Scientist: The target is L-rhamnose mutarotase from Bacteroides thetaiotaomicron: MKREAFKMYLKPGYEAEYEKRHAAIWPELKALLSKNGVSDYSIYWDKETNILFAFQKTEGEGGSQDLGNTEIVQKWWDYMADIMEVNPDNSPVSIPLPEVFHMD

The starting minibinder is: SNEELSAELARILENGRDESQVPELEAALRRMPAEMYLEAHSKVVDAMMDAKKAGRPGAFRFYEKGNEILAKLYDAQ

Predicted structure:
């Protein structure tokens, strides 16, 4: 089990919408993430910067950001693209963060 | 039957215009057995994204409510 962290960028004014969409996260997307070994997935919003800090555990190579070749993830990215900073393929701009400390 | 429930959902989604129709959609979704939830949700998502692309905000909100209802039903399992 690997711990992974990355940051993404929310457009200003969309924190409530971001939270709403994740409260109703698509069941197929949730199932895909679990099937691919993603667990303990939390996303935190920094109000001062509008940066989203994501944390998850993965069971192998790749996590939530590596599933873009699936239809359901591309649909989710298209849905979320209006409130986030995105790359040309609508994937969220996502910057890996190295782990500098961990305690069980 | 599951075929009749699926056909009823398809008719409701095809005719989606605004959120005044949410009670009809919710009633149809609540009659579905849990094994139908993922397929039903996939159909609702497709309709929602089609409405977004077509610039139909009333229909988009109708389908988005359907998504929210199904997510709650799925989580209640």
């Amino acid at each position: 089990m690997k711990r992974e962290a990355f940051k993404m960028y929310l457009k200003p004014g969309y924190e409530a919408e971001y939270e709403k969409r994740h409260a109703a996260i698509w069941p197929e997307l949730k199932a895909l993430l679990s099937k691919n070994g993603v667990s303990d997935y939390s996303i935190y919003w920094d109000k001062e910067t509008n940066i989203l800090f994501a944390f998850q555990k993965t069971e192998g190579e790749g996590g939530s950001q590596d599933l873009g070749n699936t239809e359901i993830v591309q649909k989710w990215w298209d849905y979320m693209a209006d409130i986030m900073e995105v790359n040309p393929d609508n994937s969220p701009v996502s910057i890996p963060l190295p782990e500098v400390f961990h305690m069980d | 039957s599951n075929e009749e429930l699926s056909a009823e959902l398809a008719r409701i989604l095809e005719n989606g215009r605004d959120e005044s129709q949410v009670p009809e959609l919710e009633a149809a979704l609540r009659r579905m057995p849990a094994e139908m939830y993922l397929e039903a949700h996939s159909k609702v998502v497709d309709a929602m994204m089609d409405a977004k692309k077509a610039g139909r905000p009333g229909a988009f909100r109708f389908y988005e409510k359907g998504n929210e209802i199904l997510a709650k039903l799925y989580d209640a399992q």

Colleague: All the structures and outcomes here are computed, with each effect judged at a predicted interface rather than measured.

Scientist: What does Y74F do in the binder?

Colleague: Y74, on helix 4, rests against the target's P27. The mutant is predicted to bind better and becomes the running best. Phenylalanine keeps the ring against the proline, while other binder residues lose contacts with the target's A24, W26 and K30, so the contacts don't explain the gain.

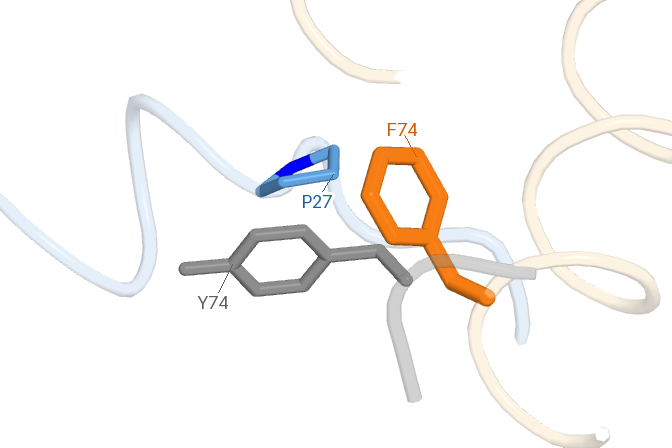
Y74F beside the target's P27, with the old side chain gray, the new one orange and the target blue. Here and below, any dashes link polar atoms that lie close in one sampled model; the description keeps to bonds found in a majority of the models.

Scientist: What about adding N2R+H41N+F62H?

Colleague: H41, on helix 3, lies against the target's W26 and P27, while N2 on helix 1 and F62 on helix 4 make no lasting target contact. Predicted binding is better, and all three changes carry forward. N41 still meets P27 and hydrogen-bonds to the backbone of the target's E28. Its small amide may suit that spot, though the changes can't be credited separately.

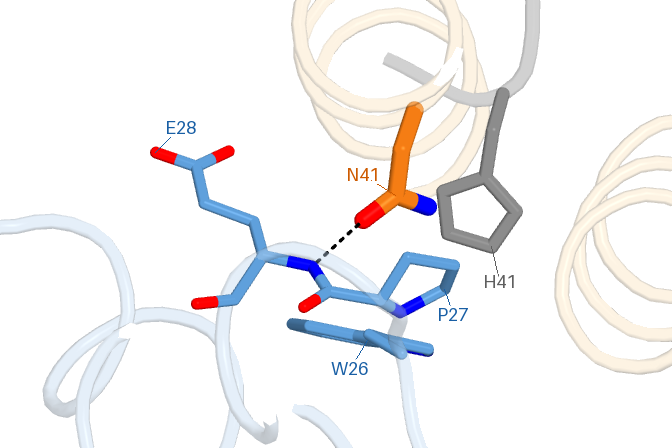
H41N with the target's W26, P27 and E28.

Scientist: How does A71I fare?

Colleague: A71, on helix 4, sits against the target's A24. This mutant is predicted to bind worse, so alanine stays. Isoleucine also reaches the target's P27, but the binder's L38 loses that proline, and its K52 loses a hydrogen bond to the target's D78 backbone. The added bulk may shift helix 3.

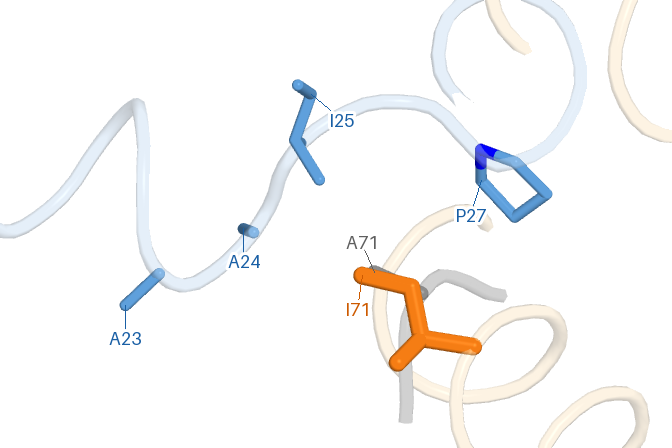
A71I with the target's A23, A24, I25 and P27.

Scientist: And L5F+S6K?

Colleague: Both positions are on helix 1, and neither steadily touches the target. Predicted binding is about the same, and the running best stands. The new side chains don't engage the target either, which probably explains it, although the binder's E64 gains a salt bridge to the target's K20.

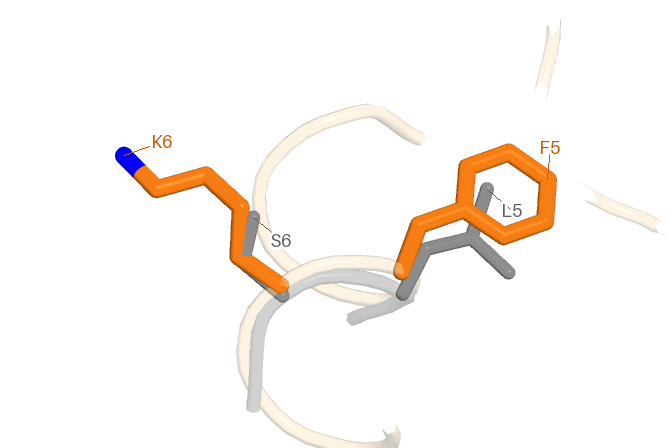
L5F+S6K, with no target residue near enough to draw.

Scientist: What happens with N41I+E68V+F74W?

Colleague: N41 holds the target's P27 and E28 backbone. On helix 4, E68 touches the target's A24, and F74 its P27 and K30. The mutant is predicted to bind far worse and is dropped. No reliable bound arrangement emerges, so its contacts can't be read. Isoleucine cannot supply the amide's hydrogen bond, but any of these changes could be responsible.

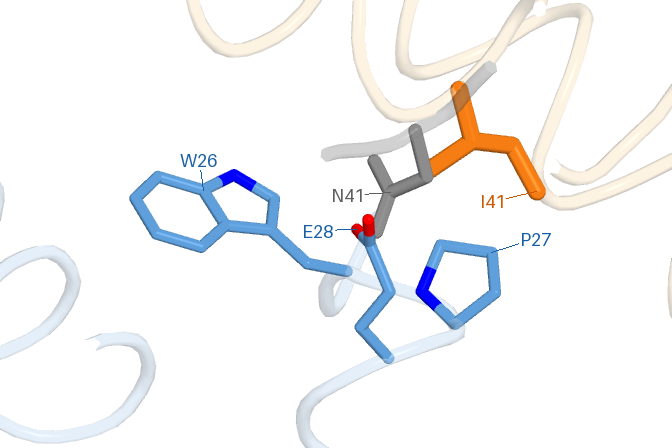
N41I with the target's W26, P27 and E28.

Scientist: What comes of M48R+N67L+L70V?

Colleague: M48, on helix 3, nestles against the target's W26 and Y79. On helix 4, N67 also meets W26, and L70 grazes the target's P27. The prediction is for far worse binding, so none of these is kept. The binder's placement becomes uncertain. Burying arginine's charge where methionine met aromatic rings could be costly, though that change isn't isolated.

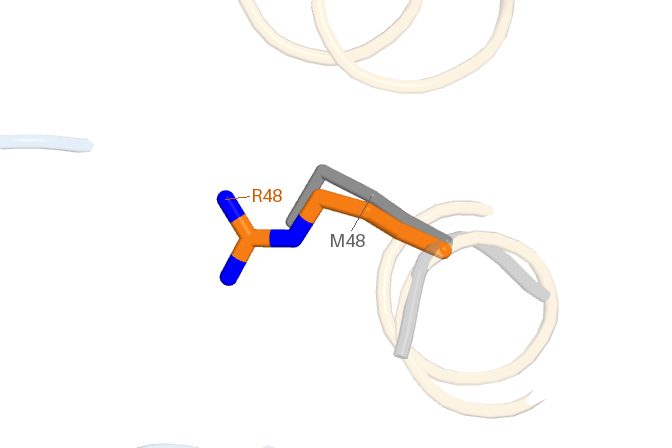
M48R, with the old binder overlaid on the new pose and no target residue near enough to draw.

Scientist: Suppose the change is N67I+L70I?

Colleague: That again replaces the asparagine on the target's W26 and the leucine skimming its P27. This pair is predicted to bind far worse and is set aside. I67 only brushes the target's A24 and W26, I70 stays marginal, and the binder's N41 loses its bond to the target's backbone. Branching near the main chain may make isoleucine fit poorly at either position.

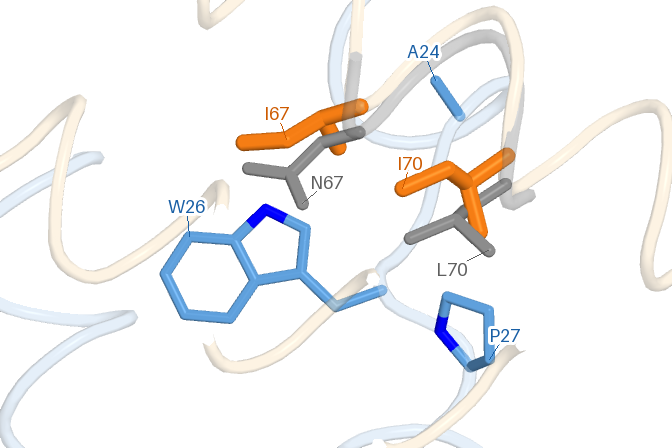
N67I+L70I with the target's A24, W26 and P27.

Scientist: What does N41V do alone?

Colleague: N41 combines contact with the target's P27 and a hydrogen bond to its E28 backbone. With valine, predicted binding is far worse, so asparagine remains. V41 still touches P27, but its side chain cannot hydrogen-bond, and contacts with the target's K30, A31 and K75 are lost elsewhere. That suggests the amide helps position the whole binder.

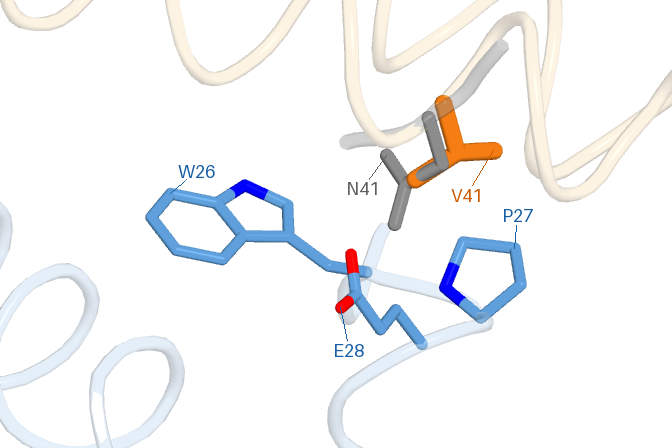
N41V with the target's W26, P27 and E28.

Scientist: How about V45E?

Colleague: V45, on helix 3, tucks against the target's W26 and K75. The mutant is predicted to bind far worse, and valine is retained. There is no dependable pose to inspect. Glutamate might seem a partner for K75, but it probably pays heavily for shedding water in a snug spot beside tryptophan.

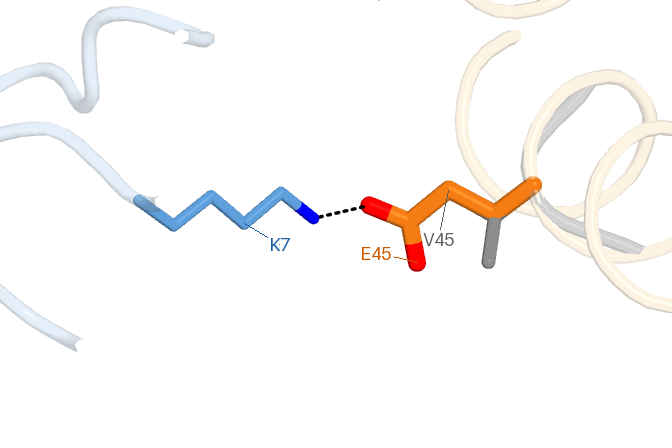
V45E with the target's K7, the old binder overlaid on the new pose.

Scientist: What is the effect of D46A+K52I+E64Y?

Colleague: On helix 3, D46 forms a salt bridge with the target's K75, and K52 bonds to its D78 backbone. E64, on helix 4, touches and hydrogen-bonds to the target's Y79, near the similarly charged E17 of the target. Together the changes are predicted to make binding worse, and they are discarded. A46 hardly reaches K75, I52 leans on Y79, and Y64 meets the target's K20 and bonds to its backbone. These contacts apparently don't repay the lost polar ones.

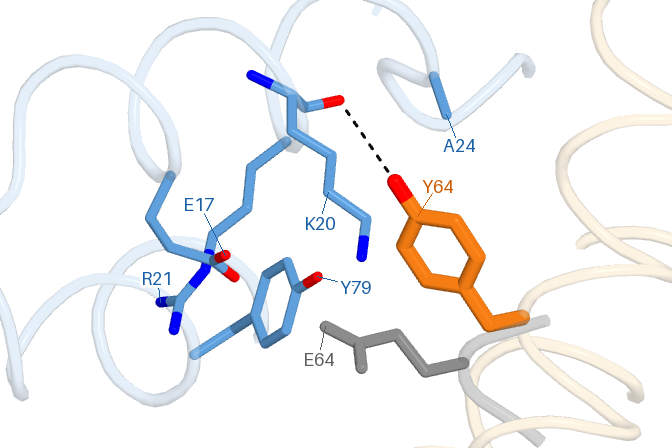
E64Y with the target's E17, K20, R21, A24 and Y79.

Scientist: And A71Y?

Colleague: Here a ring replaces the methyl group facing the target's A24. Predicted binding is worse, leaving the running best unchanged. Y71 contacts the target's A24 and I25, but hydrogen bonds to its D78 and Y79 vanish. As with isoleucine, a larger side chain seems to gain local contact while disturbing the fit farther away.

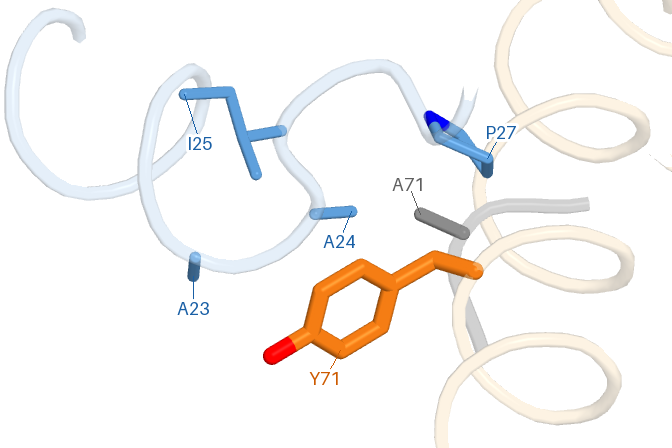
A71Y with the target's A23, A24, I25 and P27.

Scientist: Where does D75Q lead?

Colleague: D75, on helix 4, pairs its charge with the target's K30. The mutant is predicted to bind about equally well, and aspartate stays. Glutamine trades the salt bridge for a hydrogen bond to the target's A23 backbone, plausibly an even exchange.

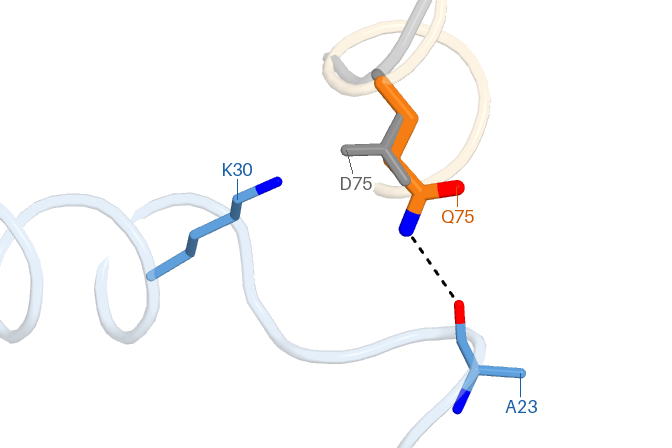
D75Q with the target's A23 and K30.

Scientist: What about N41Y+S42D+E64M?

Colleague: N41 meets the target's P27 and E28 backbone, its neighbor S42 just reaches E28, and E64 bonds to the target's Y79. Far worse binding is predicted, so the running best holds. Y41 lies on the target's W26 and P27 without the backbone bond, D42 brings negative charge beside E28, and M64 only skims the target's E17, R21 and Y79. Lost hydrogen bonds and repulsion may both contribute.

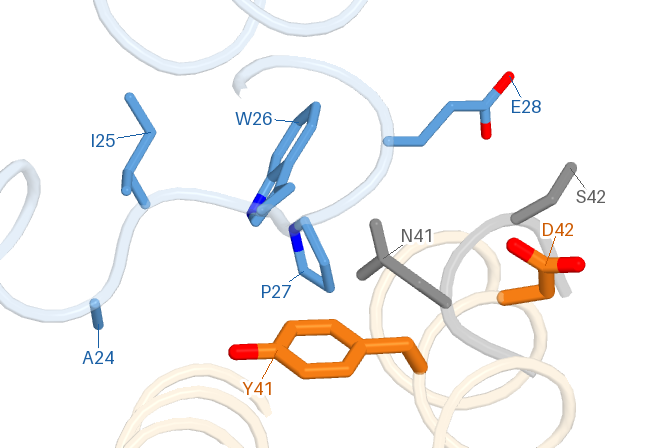
N41Y+S42D with the target's A24, I25, W26, P27 and E28.

Scientist: How does Y37L+F74Y compare?

Colleague: Y37, on helix 3, has no consistent target contact, while F74 touches the target's P27 and K30. This mutant is predicted to bind slightly better and becomes the running best. L37 makes no lasting contact either, and the restored Y74 rests on P27. The contacts don't explain the gain. Since Y74F was favored earlier, leucine may help indirectly, but no mutant isolates it.

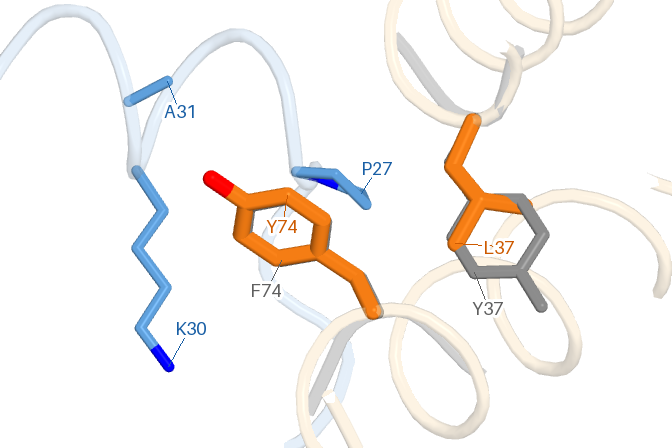
Y37L+F74Y with the target's P27, K30 and A31.

Scientist: Which design is best overall?

Colleague: That one, which carries N2R+Y37L+H41N+F62H and is predicted to bind far better than the start: SREELSAELARILENGRDESQVPELEAALRRMPAEMLLEANSKVVDAMMDAKKAGRPGAFRHYEKGNEILAKLYDAQ

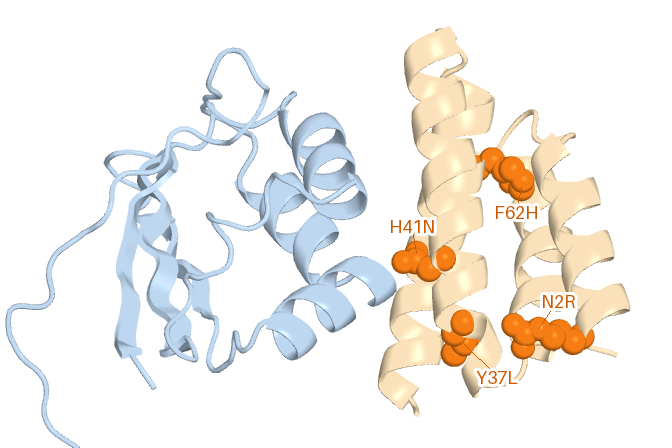
The whole final complex, with the target pale blue, the binder pale orange and side chains that differ from the start as orange spheres.

Scientist: So what does this target want from a binder?

Colleague: The predictions favor helices 3 and 4 fitting closely around the target's W26, P27 and Y79. On the binder, the clearest preferences are asparagine at 41 for its hydrogen bond to the target's backbone, a compact nonpolar valine at 45, and a small alanine at 71. Either phenylalanine or tyrosine at 74 supplies a ring for the target's P27.

Combined changes suggest, less firmly, keeping the binder's M48 and N67 against the target's W26, along with the polar links from its own D46, K52 and E64. Position 75 accepts aspartate or glutamine. The predictions argue against trading the amide at 41 for a hydrophobic group, adding bulk at 71, or placing negative charge at 45 and possibly 42.